# Designing a minibinder for a Castellaniella antitoxin

The target is the antitoxin Xre/MbcA/ParS toxin-binding domain-containing protein from Castellaniella.

Target sequence: MNEYMALESVDIIDVVRMGVPALAIDDLARGMGVPSARLITWMGWPVAAIERKIRARSALSKAAGGQVFLLIQLISQIQQMVNESGNPDGFDAAAWLGNWLTELNPALGCVSPGEYMDTAAGFSLLSDTLARMQSGAYV

Starting binder: SKREEFRELLSNITSKGGSQEDFQKFNIYRYLLYLEKELGMSSKEAIKKTREVIENAKDVPSTENFEEKKKRLLKILEEIEKEEQ

Structure prediction before any mutation:
């Protein structure tokens, strides 16, 4: 199933209340083209603990589930930007974000943007940074 | 121009998936345009600021190939500087 479509705003609230499956992390990492351990580290979670939850097919905590929701929202934001301004045919928003999160970004002090995914404030910074890419400065 | 280069890079990374080098160039040009257009810097000032940011960057433990990525960003910036002269 395409988890991005299944996690629209109302559906996401219901999933968080029921418990976001830890397996979603493995699925997201695969779609983004990054190692699961890397994504887990970026989120600020203990790698071994999360990997055990994935193997057991158990749920993430509400806090960790909320961080997964914020990541899905970033992916959705990029897809929306391409839908509005470009040719969306064949565009893979998850893969694009995985590359963008990995590469050093001078606008963020030349760190990998993925390092900011450990807090809600970090996600807001990433969302603002992506939004400015679409602004009149270069569109 | 930098605006034209940025648009071409954006097209490449959104249509073809982009290489590491494409994303690296994209990040450099995006930052230079930000410094020039939103902060009012000259091209020379923007290049100098960008070089300082890259040179002062510190390795974060989860960053693969940090030193190589840093060198690549500096090389991209040098090539841009030469074209401006």
């Amino acid at each position: 199933m395409n988890e991005y479509m299944a996690l629209e705003s109302v559906d996401i609230i219901d999933v968080v209340r029921m418990g976001v499956p830890a397996l979603a992390i493995d699925d997201l990492a695969r779609g983004m083209g990054v190692p699961s351990a890397r994504l887990i580290t970026w989120m600020g979670w203990p790698v071994a603990a999360i990997e055990r939850k994935i193997r057991a097919r158990s749920a993430l905590s509400k806090a960790a589930g909320g961080q997964v929701f914020l990541l899905i929202q970033l992916i959705s934001q990029i897809q929306q930007m391409v839908n509005e301004s470009g040719n969306p045919d064949g565009f893979d928003a998850a893969a694009w974000l995985g590359n963008w999160l990995t590469e050093l970004n001078p606008a963020l002090g030349c760190v990998s943007p993925g390092e900011y995914m450990d807090t809600a404030a970090g996600f807001s910074l990433l969302s603002d940074t992506l939004a400015r890419m679409q602004s009149g400065a270069y569109v | 121009s930098k605006r034209e280069e940025f648009r071409e890079l954006l097209s490449n990374i959104t249509s073809k998936g982009g290489s590491q080098e494409d994303f690296q160039k994209f990040n450099i040009y995006r930052y230079l345009l930000y410094l020039e257009k939103e902060l009012g810097m000259s091209s020379k000032e923007a290049i100098k600021k960008t070089r300082e940011v890259i040179e002062n960057a510190k390795d974060v433990p989860s960053t693969e190939n940090f030193e190589e990525k840093k060198k690549r960003l500096l090389k991209i910036l040098e090539e841009i500087e030469k074209e401006e002269q």

All structures and effects on binding here are computed predictions, not measurements.

## Around target Leu104 and Glu115

I'm tempted to drop the binder changes Arg3Ser + Asn27Gln. Would I miss a better design?

Prediction: No, binding declines sharply from the starting design, the current lead. On binder helix 2, Asn27 hydrogen-bonds to the backbone of target Leu104; the longer Gln bonds to target Asn105 instead. Position 3 only grazes the target either way. The lost backbone bond may matter, but neither change is isolated.

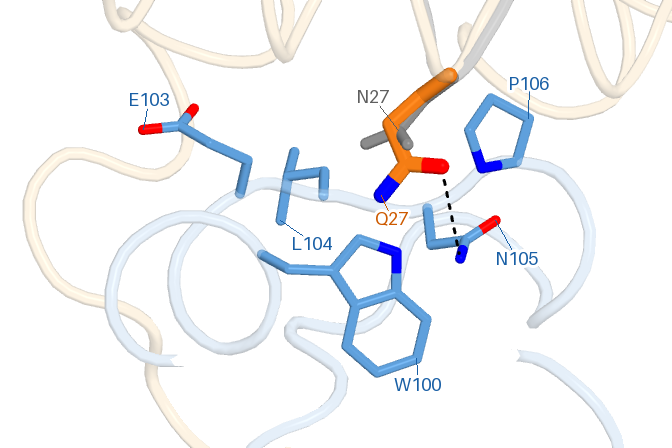
Asn27Gln near target Leu104 and Asn105, with the old side chain gray, the new one orange and target residues blue. In every panel, a dashed line is a polar contact in that particular model; the text goes by what most predictions agree on, which may be fewer bonds.

Is Val60Ile positive, negative or null for affinity?

Prediction: Null, most likely. Both side chains rest against target Val111 and Glu115 from a binder loop, so the extra carbon apparently adds little.

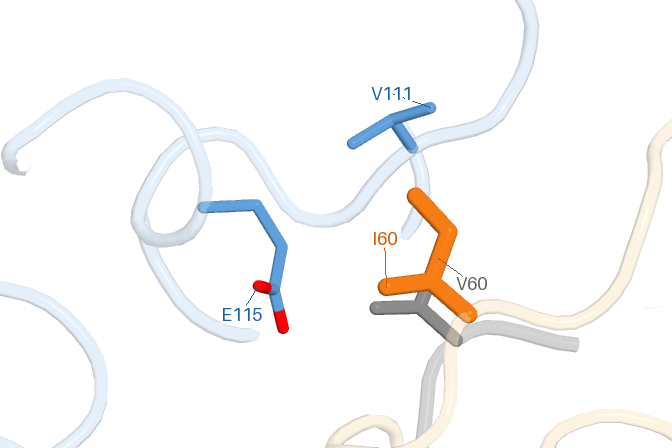
Val60Ile beside target Val111 and Glu115.

Does Lys69Gln bind worse than the current lead?

Prediction: Yes, it is worse. Lys69, on binder helix 4, lies against target Leu104. Gln keeps that contact and adds backbone hydrogen bonds to target Thr102 and Leu104. These gains don't explain the decline; losing a positive charge near target Glu103 might.

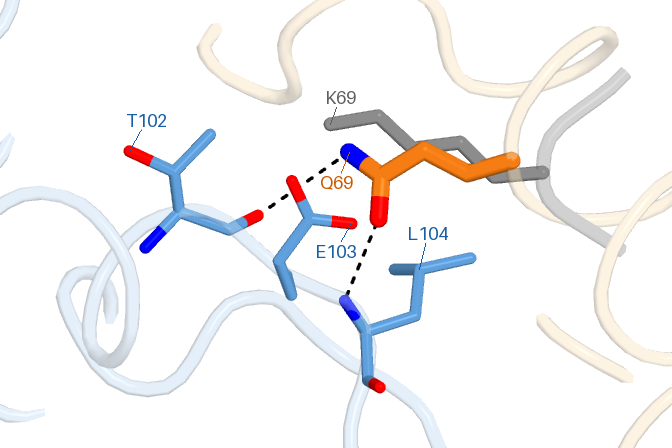
Lys69Gln with target Thr102, Glu103 and Leu104.

Is Phe6Tyr + Ser62Gly affinity-enhancing, affinity-reducing or neutral?

Prediction: Neutral. On binder helix 1, Tyr6 turns a glancing contact with target Met133 into a backbone hydrogen bond. In the binder loop, Gly62 keeps a backbone bond to target Arg38 but loses serine's bond to target Glu115. The effects could cancel, or both be small.

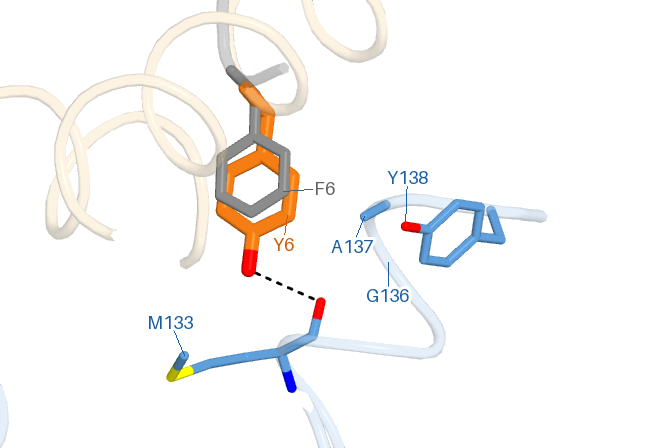
Phe6Tyr near target Met133, Gly136 and Ala137.

Would skipping Phe66Lys mean missing a better binder?

Prediction: No, it binds about the same. Phe66, on binder helix 4, presses against target Leu104, which Lys only brushes. The ring seems dispensable.

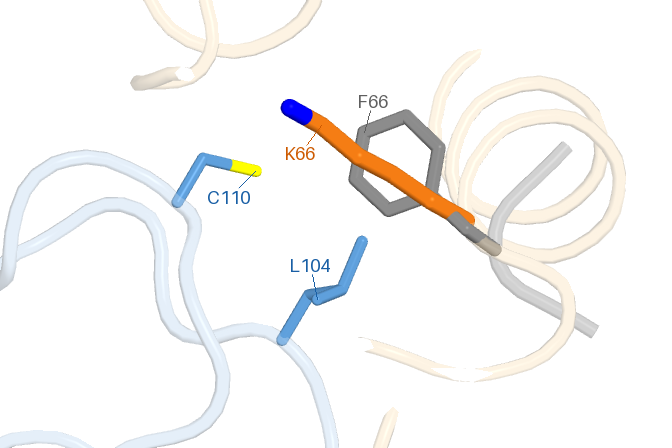
Phe66Lys near target Leu104 and Cys110.

## Binder helix 3 and the following loop

Rate Val53Trp + Phe66Val as positive, negative or null for affinity.

Prediction: Strongly negative, most likely. The design cannot be placed confidently on the target. Val53, on binder helix 3, fits against target Pro106 and Gly109, where Trp may be too bulky. Position 66 tolerates Lys, which points toward Trp53 without clearing Val66.

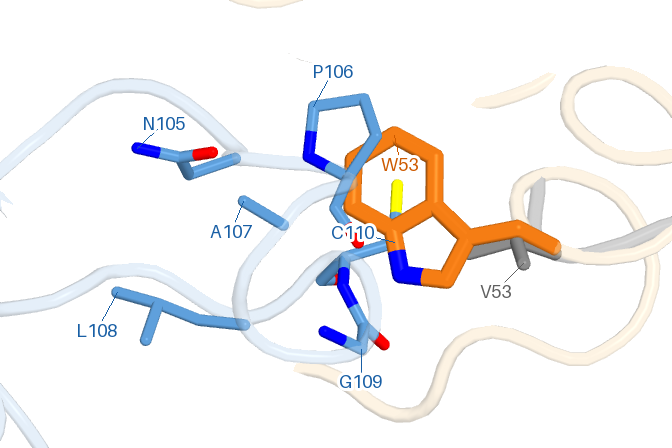
Val53Trp laid onto the earlier design's pose, near target Pro106 and Gly109.

Is Ala57Tyr a weaker binder than the current lead?

Prediction: Yes, far weaker. The methyl group of binder loop residue Ala57 sits against target Cys110. With Tyr, no reliable binding arrangement emerges, suggesting there is no room for a ring.

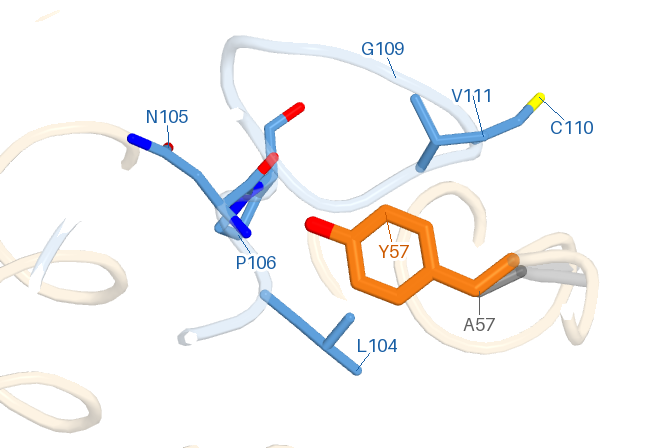
Ala57Tyr near target Gly109, Cys110 and Val111.

Classify Val60Gln as affinity-enhancing, affinity-reducing or neutral.

Prediction: Neutral. Gln stays against target Glu115 but leaves target Val111, so this binder position apparently need not be hydrophobic.

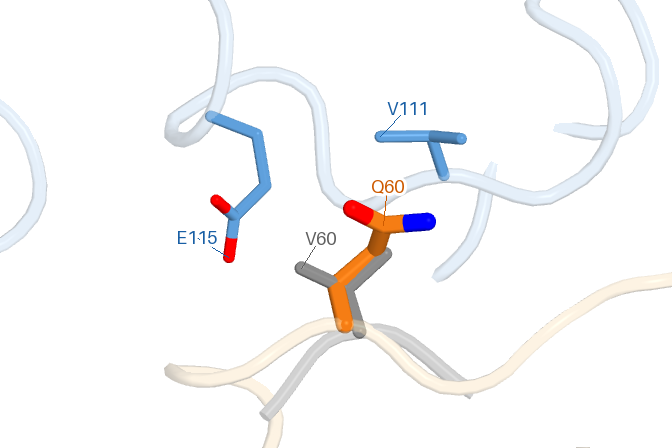
Val60Gln beside target Val111 and Glu115.

## Binder helices 1 and 2

If I drop Phe23Trp, do I miss a better binder?

Prediction: Yes, it binds far better and becomes the current lead. On binder helix 2, both rings contact target Trp96, Asn99, Trp100 and Glu103, but the larger indole probably fills this aromatic patch more fully. Binder Gln20 replaces Gln24 in hydrogen-bonding to target Glu103, and binder Glu38 gains a bond to target Tyr138.

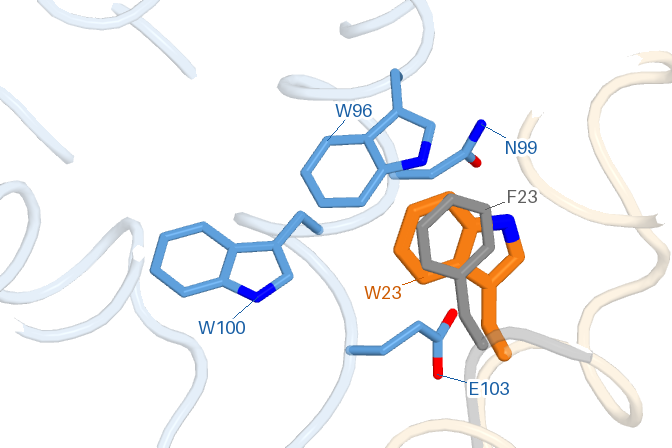
Phe23Trp among target Trp96, Asn99, Trp100 and Glu103.

Is Gln20Asn + Tyr31Ile positive, negative or null for affinity?

Prediction: Strongly negative, most likely, with no dependable placement on the target. On binder helix 2, Gln20 bonds to target Glu103 and Tyr31 covers target Pro106 and Ala107. Asn may be too short and Ile lacks the flat ring; either could be responsible.

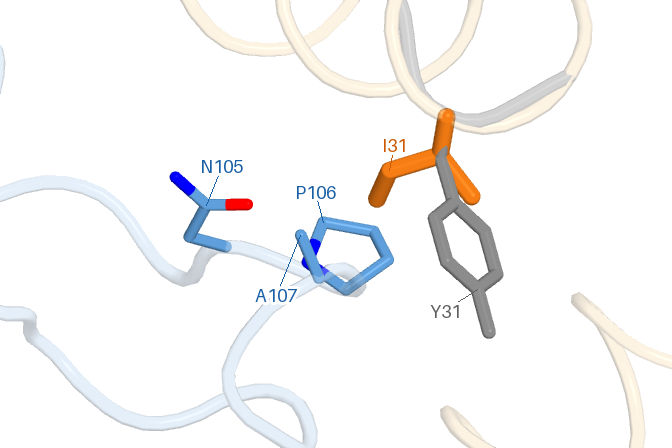
Tyr31Ile laid onto the earlier design's pose, near target Pro106 and Ala107.

Does Ile13Phe + Gly17Ser bind worse than the current lead?

Prediction: Yes, much worse. Ile13, on binder helix 1, touches target Trp96, and Gly17, in the next loop, skims target Asn99. Neither replacement holds a consistent contact. Added bulk or reduced loop flexibility might dislodge this region.

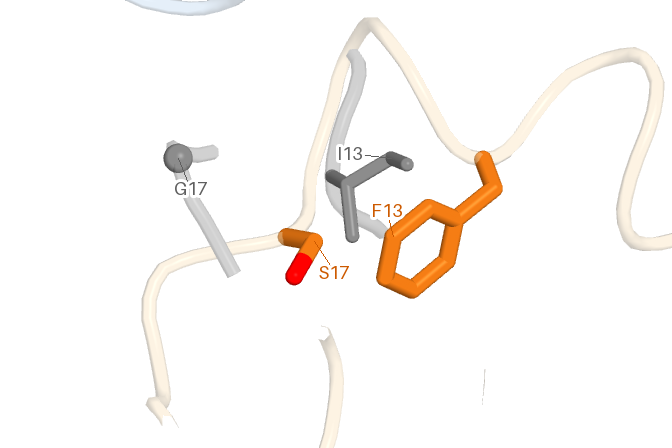
Ile13Phe + Gly17Ser, with the old binder laid onto the new pose and no target residue close enough to draw.

Does Arg3Phe + Asn27Val enhance affinity, reduce it or leave it unchanged?

Prediction: It reduces affinity. Binder Phe3 settles against target Ala137 and Val139, making firmer contact than Arg. Binder Val27 touches target Asn105 and Pro106, but its side chain cannot hydrogen-bond to target Leu104. Both Asn27 replacements lose that bond, though both accompany an Arg3 change.

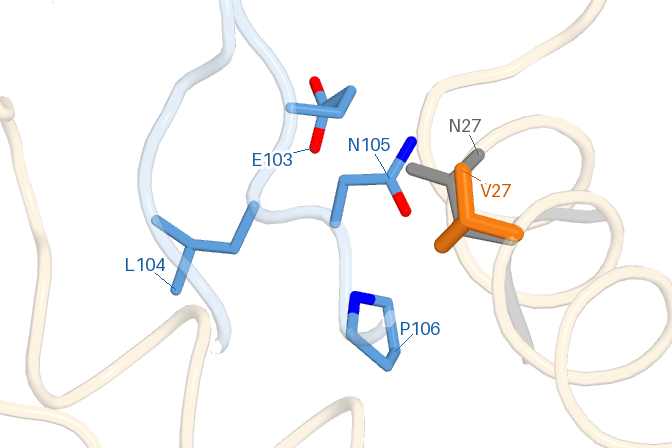
Asn27Val near target Leu104, Asn105 and Pro106.

## From target Glu115 to its C-terminal tail

Would leaving out Ser62Gly cost me a better binder?

Prediction: No, it binds about the same. The binder loop again keeps its backbone bond to target Arg38 and loses the side-chain bond to target Glu115. Binder Glu38 also leaves target Tyr138. Neither lost contact appears essential.

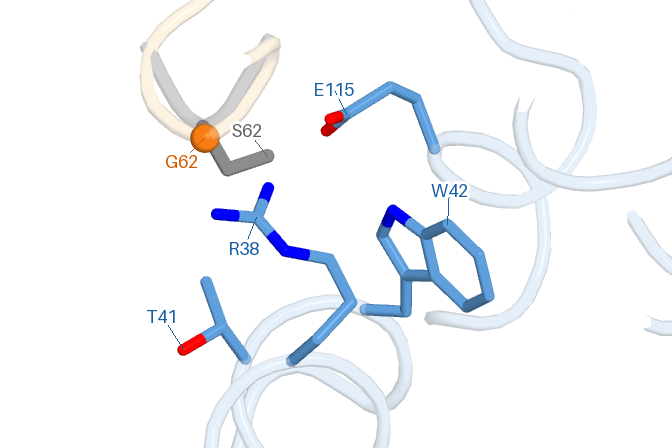
Ser62Gly near target Arg38 and Glu115.

Rate Phe6Tyr + Val60Ser as positive, negative or null for affinity.

Prediction: Positive, most likely, making this the current lead, with Trp23 retained. Binder Ser60 replaces simple packing with a hydrogen bond to target Glu115, a natural partner for a hydroxyl. Binder Thr63 joins it, and binder Arg30 bonds to target Tyr138. Binder Tyr6 just grazes target Met133, where Phe had no stable contact. The new bonds plausibly help, but neither change is tested alone.

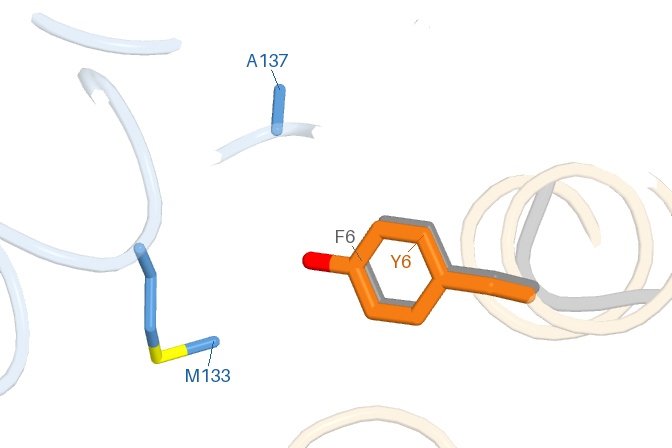
Phe6Tyr near target Met133 and Ala137.

Is Thr14Tyr + Val53Tyr a weaker binder than the current lead?

Prediction: Yes, far weaker. On binder helix 1, Tyr14 keeps threonine's contact with target Phe91 and reaches target Trp96, which binder Ile13 leaves. Binder Tyr53 still meets target Pro106 and Gly109, but binder Arg30 loses its bonds to target Arg132 and Tyr138. Either ring may be shifting the binder.

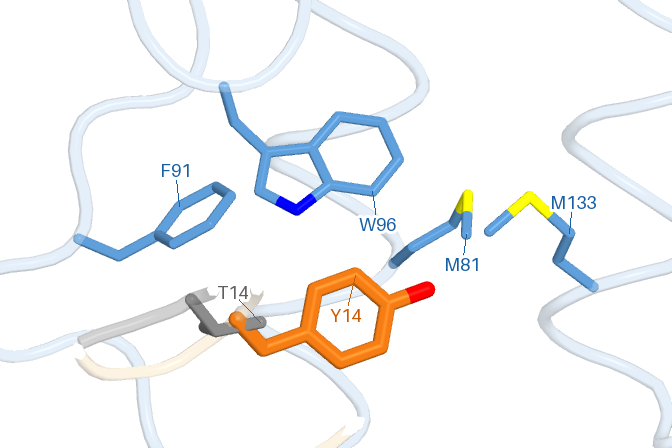
Thr14Tyr near target Phe91 and Trp96.

On the current lead, is Lys69Gln affinity-enhancing, affinity-reducing or neutral?

Prediction: Affinity-reducing. Gln again bonds to the backbone of target Leu104, while binder Arg30 loses contact with target Met133 and Tyr138. The repeated decline suggests that lysine's charge or length is worth more than the added bond.

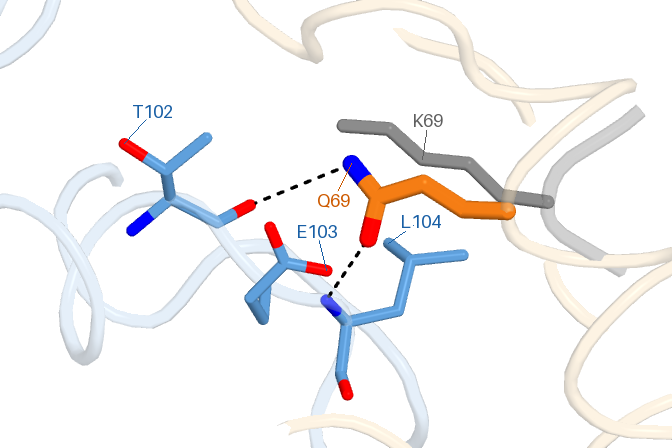
Lys69Gln with target Thr102, Glu103 and Leu104.

I'm tempted to drop Tyr31Arg + Leu33Ile. Would I miss a better binder?

Prediction: No, binding declines sharply. Binder Arg31 keeps target Pro106 but loses target Ala107. Also on binder helix 2, Ile33 loses leucine's contact with target Tyr138, as binder Arg30 and Lys37 lose theirs. Both hydrophobic patches seem disturbed, so the blame cannot be divided.

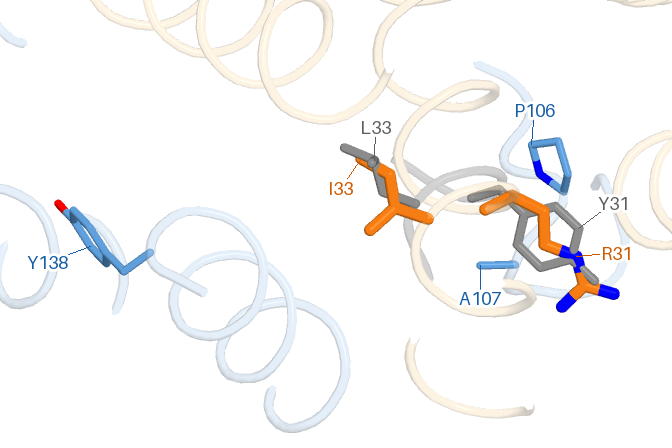
Tyr31Arg + Leu33Ile near target Pro106, Ala107 and Tyr138.

## What this target wants from a binder

The best design carries Phe6Tyr + Phe23Trp + Val60Ser. It is predicted to bind far better than the start, with a confidently modelled interface.

Final binder: SKREEYRELLSNITSKGGSQEDWQKFNIYRYLLYLEKELGMSSKEAIKKTREVIENAKDSPSTENFEEKKKRLLKILEEIEKEEQ

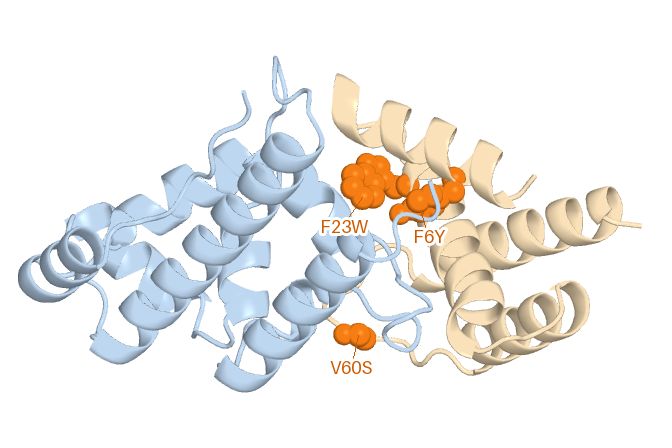
The final complex, with the target pale blue, the binder pale orange and side chains that differ from the start as orange spheres.

The predictions favor an interface built on binder helix 2, above all a large aromatic, Trp23, against target Trp96 and Trp100. With less certainty, since the evidence comes from paired changes, they favor Gln20 bonding to target Glu103, Asn27 bonding to the backbone of target Leu104, and the Tyr31 ring over target Pro106 and Ala107. Binder Arg30 and Leu33 against target Tyr138 also look worth keeping.

Elsewhere on the binder, they favor small Ala57 against target Cys110, probably compact Val53 beside target Pro106, and Lys over Gln at 69. Positions 60, 62 and 66 tolerate some variation, and Ser60 with Tyr6 is the preferred pairing.

They disfavor a bulky ring at binder position 57, and possibly at 13, 14 and 53. Added hydrogen bonds alone do not ensure better predicted binding.